# Side-chain replacements in a nanobody against ribosomal protein bS20

The starting design was a 121-residue nanobody (VHH) set against a helical surface of bacterial small ribosomal subunit protein bS20. Nothing was assayed: all structures and effects on binding were predicted by a model.

Target sequence: MPHHKSCKKRLITAKKRNERNRQNRAMMRSRIKNYRTNVEQMSAEDKAEAVSSMYSLIDSQARKGLMPRSRASRLKARMAAAAAK

Starting design: EVQLVESGGGVVQPGGSLRLSCAASGFTLSDYIMYWYRQAAGIERELIASILDDGIIAYVDSVKGRFTISRDNSENTMYLQMNSLRAEDTGLYYCAAIRPRSSRRRRPLYWGQGTLVTVSS

Structure prediction before any mutation:
């Protein structure tokens, strides 16, 4: 009876999911930091593109269930406000 | 065939008010991120206000509390209500639109032709 192999497969699947989540959080943190650091120095046209890009990324995170919609909404507001400085 | 047409500019005294309109055609305005920019003579165009397709709004500090961005989806039109106008608000006002990125393809930024606002005593 391969009951032990079934438990081992679930542990491996959980490890892969946890590693993917850590990588995603690190990616998001890096993208947000890079945006905040650079946006004030961008041209008007580059700001518009950067806001659109960050907005798309944040919405994609919320759609995939990787971020609550309330947090995504707050983060989008902060990204737009940072471009306005 | 995307078009943005600004209107409502004019000459006004300091402290006065104007309402700008940005009529959109060839696309649904509420699917786009919409911007207001202005350009004074000899200065680069500056972003002054934005409204995201989900309704999130942002302003630059110099216009906060005086300017209000809004949209009317049934008219496919964005507005900028400008109150307490100052001489430094003089310039050419543009609306701009970009579709939020949902793929790897870059989306073009669309511009109107501008409407002139002159604040003088």
């Amino acid at each position: 009876m391969p009951h032990h192999k079934s438990c081992k497969k679930r542990l491996i699947t959980a490890k892969k999911r946890n590693e993917r989540n850590r990588q995603n959080r690190a990616m998001m943190r890096s993208r947000i930091k890079n945006y905040r650091t650079n946006v004030e120095q961008m041209s008007a046209e580059d700001k518009a593109e950067a806001v659109s890009s960050m907005y798309s990324l944040i919405d994609s995170q919320a759609r995939k269930g990787l971020m609550p919609r309330s947090r995504a909404s707050r983060l989008k507001a902060r990204m737009a406000a940072a471009a306005a400085k | 065939e995307v078009q943005l047409v600004e209107s409502g500019g004019g000459v006004v005294q300091p402290g006065g008010s104007l309402r700008l309109s940005c009529a959109a055609s060839g696309f649904t305005l509420s699917d786009y991120i919409m911007y207001w920019y202005r350009q004074a003579a000899g200065i680069e165009r500056e972003l002054i206000a934005s409204i995201l397709d989900d309704g999130i709004i942002a302003y630059v500090d110099s216009v906060k509390g005086r300017f209000t961005i809004s949209r009317d989806n049934s008219e496919n039109t964005m507005y900028l209500q400008m109150n307490s106008l100052r001489a430094e608000d003089t310039g050419l006002y543009y609306c701009a639109a970009i579709r939020p990125r949902s793929s790897r393809r870059r989306r073009p930024l669309y511009w109107g032709q501008g409407t002139l606002v002159t604040v003088s005593s």

Residues are numbered sequentially along each chain, without an antibody numbering scheme. The binder's Ile33 in CDR1, Leu52, Asp53 and Asp54 in CDR2, and Pro100 in CDR3 gathered around target Tyr55. On one side, binder Ile56, Ala58 and Val60 followed the target from Ser73 to Ala84. On the other, binder Tyr35 and Tyr37 hydrogen-bonded to the backbone of target Ala48 and Ala44, respectively.

Each design was made from, and compared with, the best one so far, called the parent.

## 1. p.Ile33Leu

Binder Ile33 rested against target Ser52 and Tyr55. With leucine there, the design was predicted to bind more weakly. It could not be placed reliably on the target, so no contacts explained why moving a side-chain branch mattered.

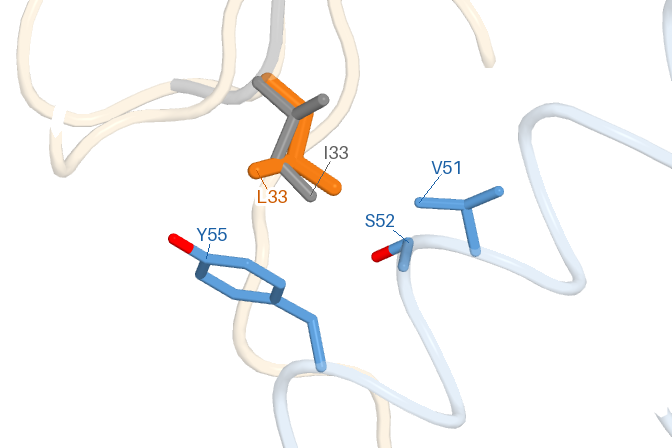
The p.Ile33Leu replacement, with the old side chain in gray, the new one in orange, and target Val51, Ser52 and Tyr55 in blue. Throughout, dashed lines are the polar contacts of just the one model drawn; only those that persist from model to model count as bonds in the text.

## 2. p.Ile33Phe and p.Ala58Ile

Binder Ile33, beside target Ser52 and Tyr55, was replaced along with Ala58, which lay against target Ala80. The result was a far poorer predicted binder, with an uncertain pose. Both side chains grew, so crowding was plausible at either site.

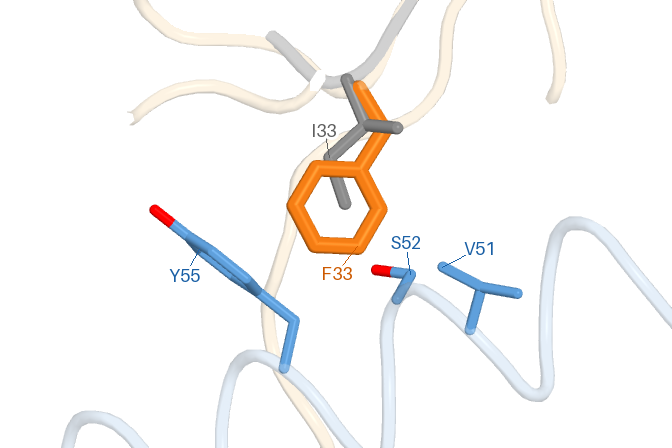
The p.Ile33Phe replacement, overlaid on the parent's pose, with target Val51, Ser52 and Tyr55.

## 3. p.Ser50Tyr and p.Leu109Ile

Ser50 in CDR2 only grazed target Ala80, while Leu109 in CDR3 leaned on target Glu45 and Ala48. Together, the replacements were predicted to impair binding. No dependable arrangement emerged, and the bulk of tyrosine could not be separated from the altered branching of isoleucine.

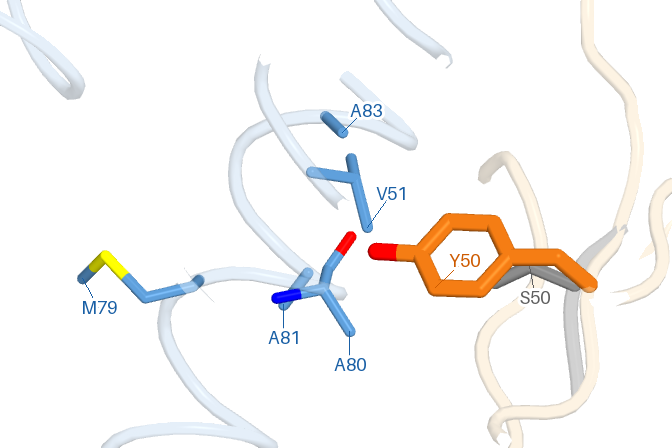
The p.Ser50Tyr replacement near target Val51, Met79, Ala80 and Ala83.

## 4. p.Ala58Asn

Binder Ala58, the neighbor of target Ala80, was replaced alone. This design was much less likely to bind, by the model, and its contacts were unresolved. Two facing alanines let backbones approach closely, which probably left little room for a larger, polar amide.

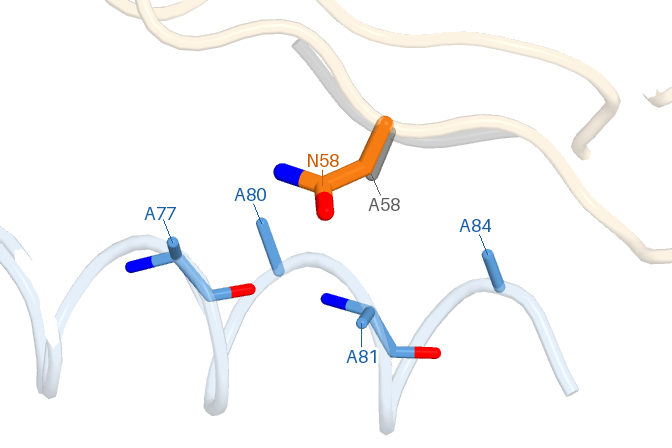
The p.Ala58Asn replacement, overlaid on the parent's pose, with target Ala77, Ala80, Ala81 and Ala84.

## 5. p.Ile56Asn

Ile56 in CDR2 nestled among target Ser73, Lys76 and Ala77. Asparagine made a poorer predicted binder, with no trustworthy pose. Although similar in size, it presumably suited the alanine methyl group and lysine's hydrocarbon stem less well, since an amide is costly to remove from water.

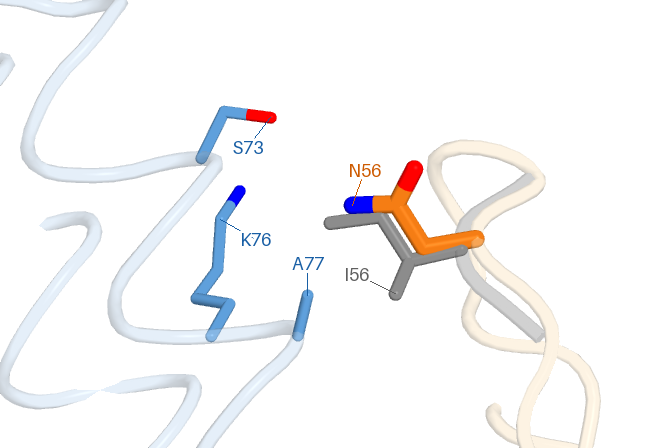
The p.Ile56Asn replacement, overlaid on the parent's pose, with target Ser73, Lys76 and Ala77.

## 6. p.Tyr59Trp

Binder Tyr59 made only glancing contact with target Ala84. Tryptophan was predicted to impair binding. The model did not settle on a complex, and the parent's slight contact did not explain the loss.

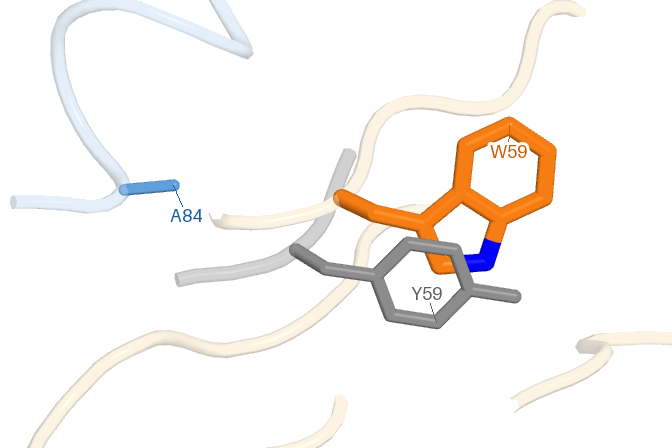
The p.Tyr59Trp replacement beside target Ala84.

## 7. p.Ser50Gly and p.Arg99Met

Binder Ser50 just reached target Ala80, and Arg99 in CDR3 made a backbone hydrogen bond to target Ser52. The design was predicted to bind far more weakly. Its placement was uncertain; glycine may have loosened CDR2, or methionine may have altered the conformation of CDR3.

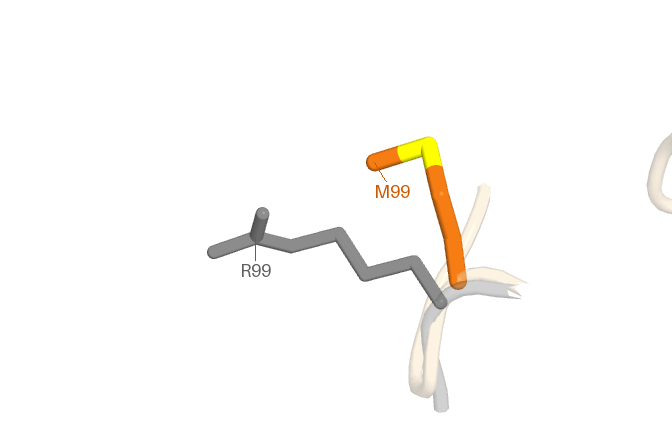
The p.Arg99Met replacement, with no target residue near enough to be drawn.

## 8. p.Ile56Val

Binder Ile56, in contact with target Ser73, Lys76 and Ala77, was shortened by one carbon. By the model, the design was less likely to bind, and no clear pose was found. Valine retains the branching and hydrophobicity of isoleucine, which suggested that reach also mattered here.

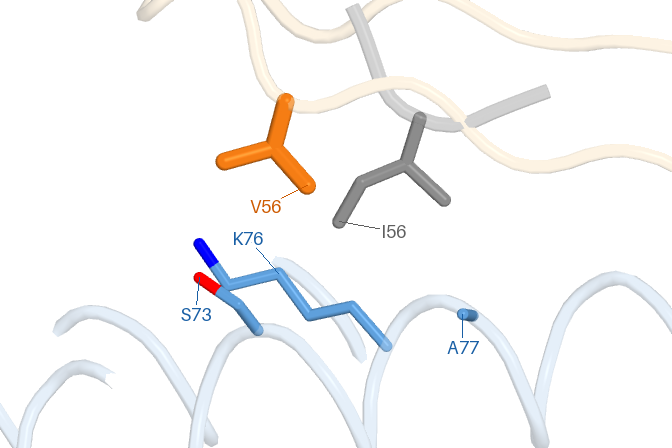
The p.Ile56Val replacement with target Ser73, Lys76 and Ala77.

## 9. p.Ala58Lys

Lysine took the place of binder Ala58, opposite target Ala80. It was predicted to impair binding severely. New contacts could not be assigned, but the result agreed with design 4: this alanine-rich stretch of target apparently offered neither space nor a partner for a larger polar group.

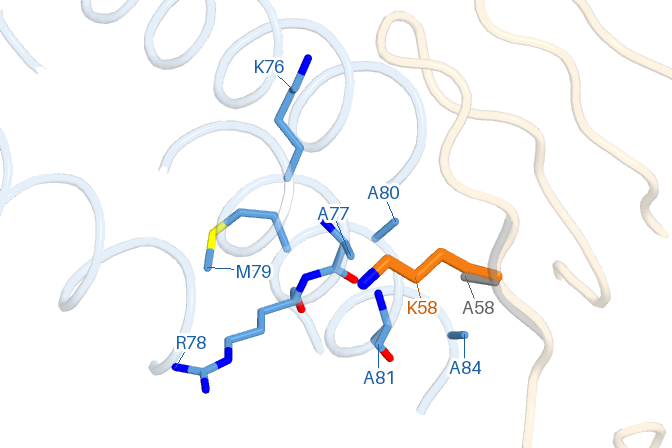
The p.Ala58Lys replacement, overlaid on the parent's pose, with target Lys76 through Ala81 and Ala84.

## 10. p.Arg99Tyr and p.Leu109Arg

Binder Arg99 had a backbone hydrogen bond to target Ser52, and binder Leu109 covered target Glu45 and Ala48. Replacing both gave a much poorer predicted binder that lacked a reliable pose. Arginine might in principle pair with target Glu45, but any such attraction evidently did not offset the combined changes.

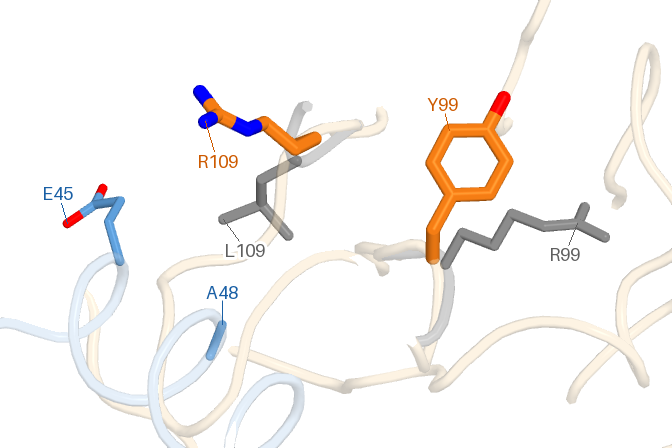
The p.Leu109Arg and p.Arg99Tyr replacements, overlaid on the parent's pose, with target Glu45 and Ala48.

## 11. p.Leu52Ile and p.Arg107Pro

Binder Leu52 lay against target Tyr55, while Arg107 in CDR3 brushed target Glu49. The design was predicted to bind more tightly and became the parent, carrying both replacements forward.

Binder Ile52 kept the contact with target Tyr55, Pro107 had no steady partner, and binder Asp54 lost its hydrogen bond and packing with that tyrosine. These contacts did not explain the gain. Proline and β-branched isoleucine both restrict the backbone, so either might have steadied its loop.

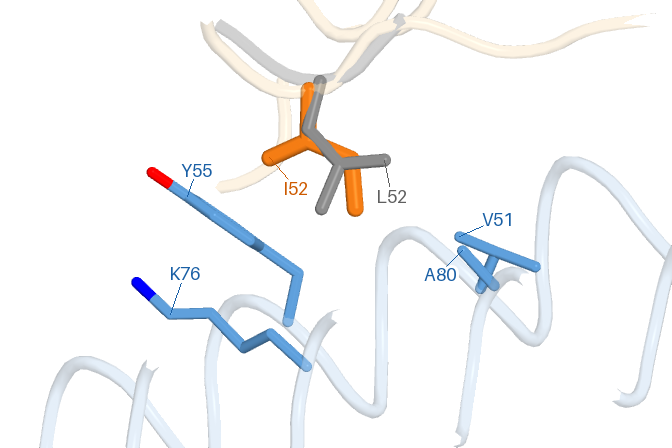
The p.Leu52Ile replacement with target Val51, Tyr55, Lys76 and Ala80.

## 12. p.Ile56Leu and p.Arg99Phe

In the new parent, Ile56 still met target Ser73, Lys76 and Ala77, while Arg99 scarcely reached target Ser52. The pair of replacements made binding far less likely, by the model, and left the pose undetermined. Leucine may have fitted poorly in place of isoleucine, although the aromatic ring in CDR3 could equally have been responsible.

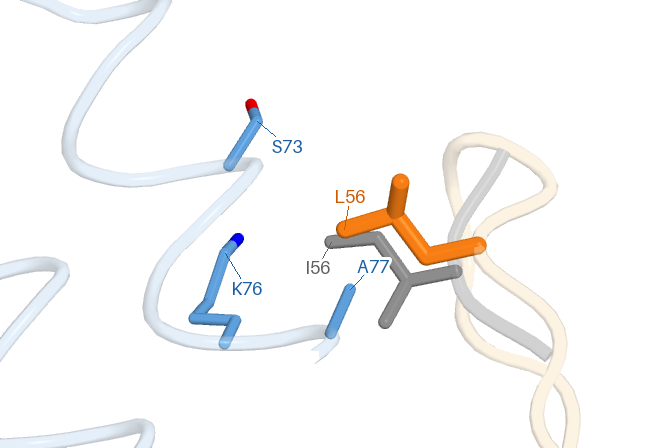
The p.Ile56Leu replacement with target Ser73, Lys76 and Ala77.

## 13. p.Ile33Thr and p.Arg101Lys

Binder Ile33 sat against target Ser52 and Tyr55, and binder Arg101 lightly touched target Ser56. This design was predicted to bind much more weakly. With no firm pose, the cause remained open: threonine offered less nonpolar surface, while lysine kept the charge but lost arginine's broad hydrogen-bonding group.

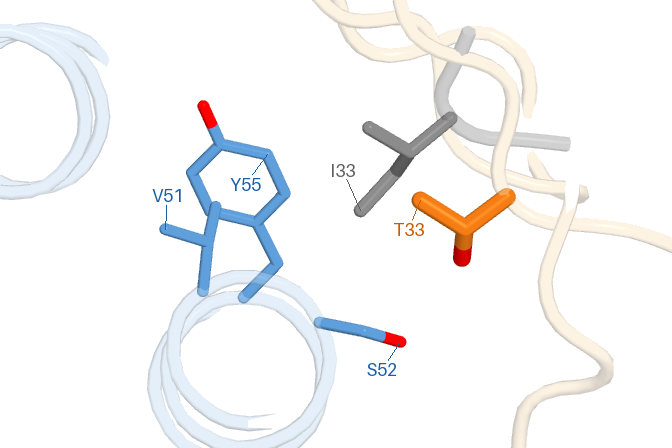
The p.Ile33Thr replacement with target Val51, Ser52 and Tyr55.

## 14. p.Ile33Leu

Binder Ile33, still against target Ser52 and Tyr55, was changed to leucine in the parent carrying Ile52 and Pro107. The result was a better predicted binder and became the parent.

Leu33 kept both contacts and also reached target Val51, while binder Arg101 gained a salt bridge to target Glu49. The same replacement had been unfavorable in design 1, so its value depended on one or both intervening changes. Binder positions 33 and 52 both touched target Tyr55, and their shapes may have needed to complement each other.

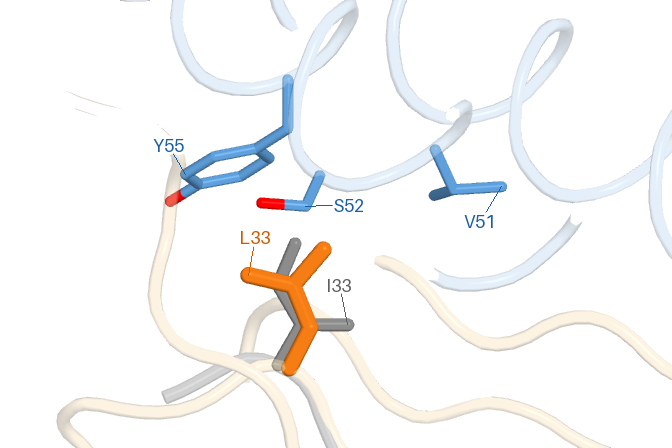
The p.Ile33Leu replacement with target Val51, Ser52 and Tyr55.

## 15. p.Ile98Asn and p.Arg106Asp

In CDR3, Ile98 rested on target Glu49 and Ser52, while Arg106 formed a salt bridge to target Asp46 and touched Glu49. The replacements were predicted to impair binding greatly, and no credible complex emerged. Aspartate may have been repelled by the two acidic target residues, and asparagine may have given up useful nonpolar contact.

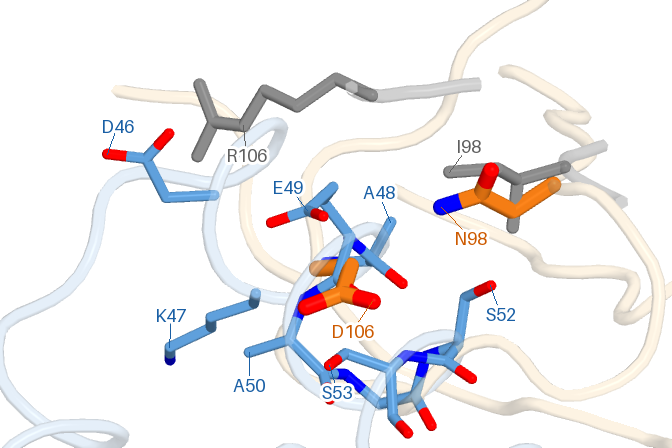
The p.Ile98Asn and p.Arg106Asp replacements, overlaid on the parent's pose, with target Asp46 through Ser53.

## 16. p.Ser50Met, p.Arg99Ser and p.Arg106His

In the parent, Ser50 skimmed target Ala80, Arg99 made a backbone hydrogen bond to target Ser52, and Arg106 paired with target Asp46 and lay against Glu49. The three replacements were predicted to improve binding, and all were carried forward.

Met50 spanned target Val51 and Ala80, plausibly filling a nonpolar gap with its flexible chain. Ser99 and His106 only grazed target Ser52 and Glu49, respectively. Target Lys76 gained packing from binder Ile52 and a salt bridge from Asp53, and binder Pro100 gained a backbone hydrogen bond to target Ser56. Meanwhile, binder Leu47 lost contact with target Ala83, and binder Arg101 lost its bonds to target Glu49 and Ser52. No single replacement could be credited.

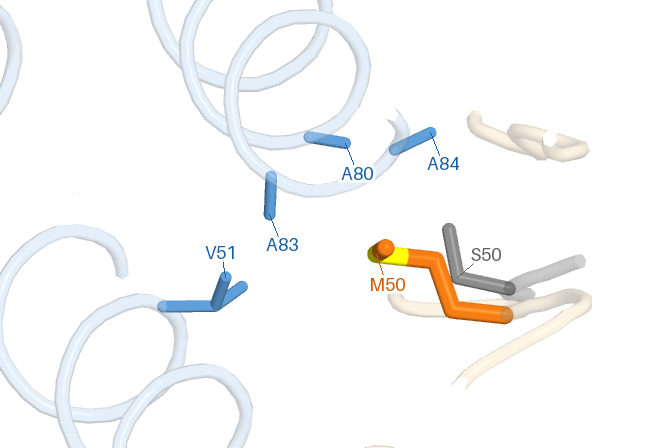
The p.Ser50Met replacement with target Val51, Ala80, Ala83 and Ala84.

## 17. p.Met50Ser, p.Ile52Leu and p.Asp53Pro

Within CDR2, Met50 touched target Val51 and Ala80; Ile52 touched target Val51, Tyr55 and Lys76; and Asp53 met that tyrosine and paired with the lysine. Predicted binding was essentially unchanged, and the parent was retained.

Ser50 hardly reached target Ala80, but Leu52 now contacted both it and Tyr55. Pro53 stayed against the tyrosine, which binder Asp54 also touched while taking over the salt bridge to target Lys76. Neighboring residues thus appeared to compensate for one another.

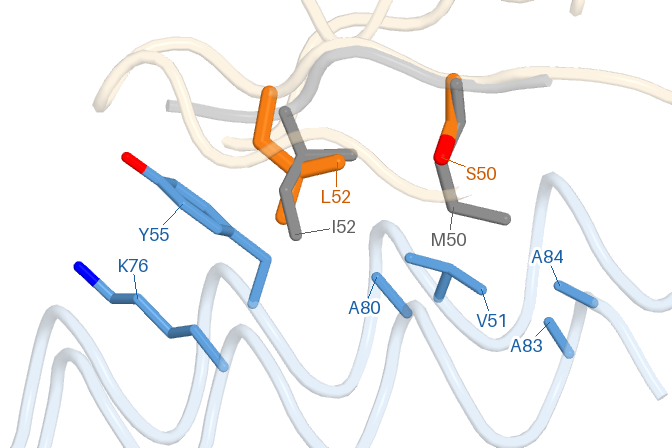
The p.Ile52Leu and p.Met50Ser replacements with target Val51, Tyr55, Lys76 and Ala80.

## 18. p.Leu33Ile, p.Ile56Ser and p.Ser99Arg

Binder Leu33 contacted target Val51, Ser52 and Tyr55; binder Ile56 contacted target Ser73, Lys76 and Ala77; and binder Ser99 brushed target Ser52. The design was a far poorer predicted binder, without a well-defined pose. Losing Ile56 was a plausible cause, given designs 5 and 8, but the two reversions may have contributed.

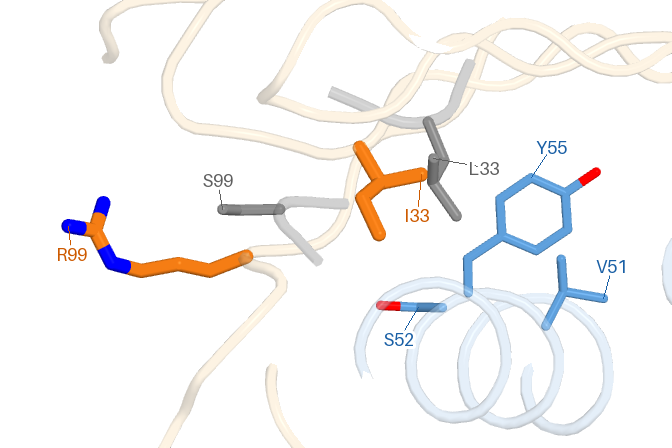
The p.Leu33Ile and p.Ser99Arg replacements with target Val51, Ser52 and Tyr55.

## 19. p.Leu33Thr, p.Tyr59Phe and p.Pro100Met

In the parent, Leu33 covered target Val51, Ser52 and Tyr55, Tyr59 just reached target Ala84, and Pro100 lay on target Tyr55 with a backbone hydrogen bond to Ser56. This design was predicted to bind far more weakly and was not kept.

Thr33 touched and hydrogen-bonded to target Ser52 but lost Val51 and Tyr55, whereas Phe59 and Met100 preserved their predecessors' contacts. Binder Ile52 lost target Val51 and Lys76, and binder Asp53 lost its salt bridge. New packing of binder Ile56 on target Tyr55 and binder His106 on target Glu49 apparently did not make up for the looser center.

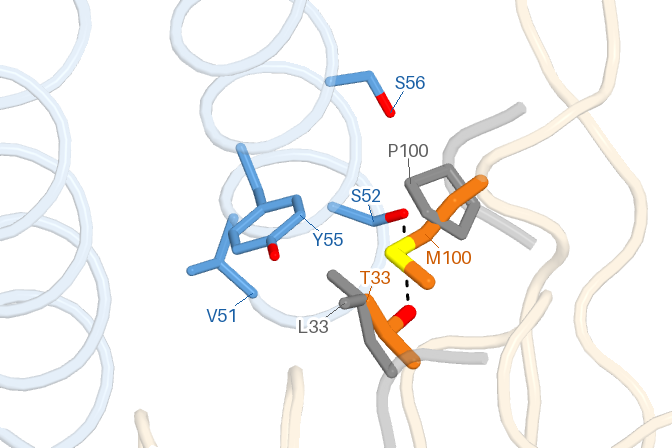
The p.Pro100Met and p.Leu33Thr replacements with target Val51, Ser52, Tyr55 and Ser56.

## The final design and what the target favors

Design 16 ranked highest and was a far better predicted binder than the start. It carried p.Ile33Leu, p.Ser50Met, p.Leu52Ile, p.Arg99Ser, p.Arg106His and p.Arg107Pro.

Final sequence: EVQLVESGGGVVQPGGSLRLSCAASGFTLSDYLMYWYRQAAGIERELIAMIIDDGIIAYVDSVKGRFTISRDNSENTMYLQMNSLRAEDTGLYYCAAISPRSSRRHPPLYWGQGTLVTVSS

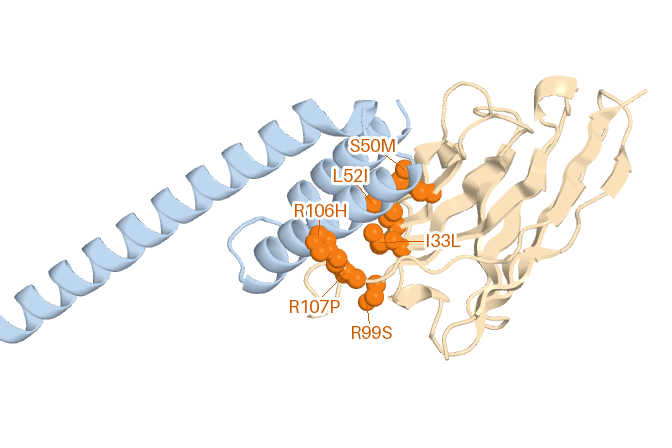
The final complex, with the target in pale blue, the binder in pale orange, and side chains that differ from the start as orange spheres.

The predictions favored a closely fitted, aliphatic center over target Val51, Tyr55 and Ala80, supplied by binder Leu33, Met50 and Ile52 and bordered by Pro100. Leucine was preferred at position 33 only once Ile52 and Pro107 were present. CDR2 allowed an alternative arrangement, and both versions offered an aspartate to target Lys76.

Along target Ser73 to Ala84, the predictions favored the full nonpolar reach of isoleucine at binder position 56, a small alanine at 58, and tyrosine over tryptophan at 59. On the other flank, the modelled interface retained the hydrogen-bonding binder Tyr35 and Tyr37 and the nonpolar Ile98, Leu109 and Trp111, with framework Arg45 paired to target Glu45.

The clearest things to avoid were larger polar residues at binder position 58 and shorter or polar ones at 56. Threonine or phenylalanine at 33, and aspartate at 106 near the target's acidic patch, were also disfavored, although they were seen only alongside other replacements.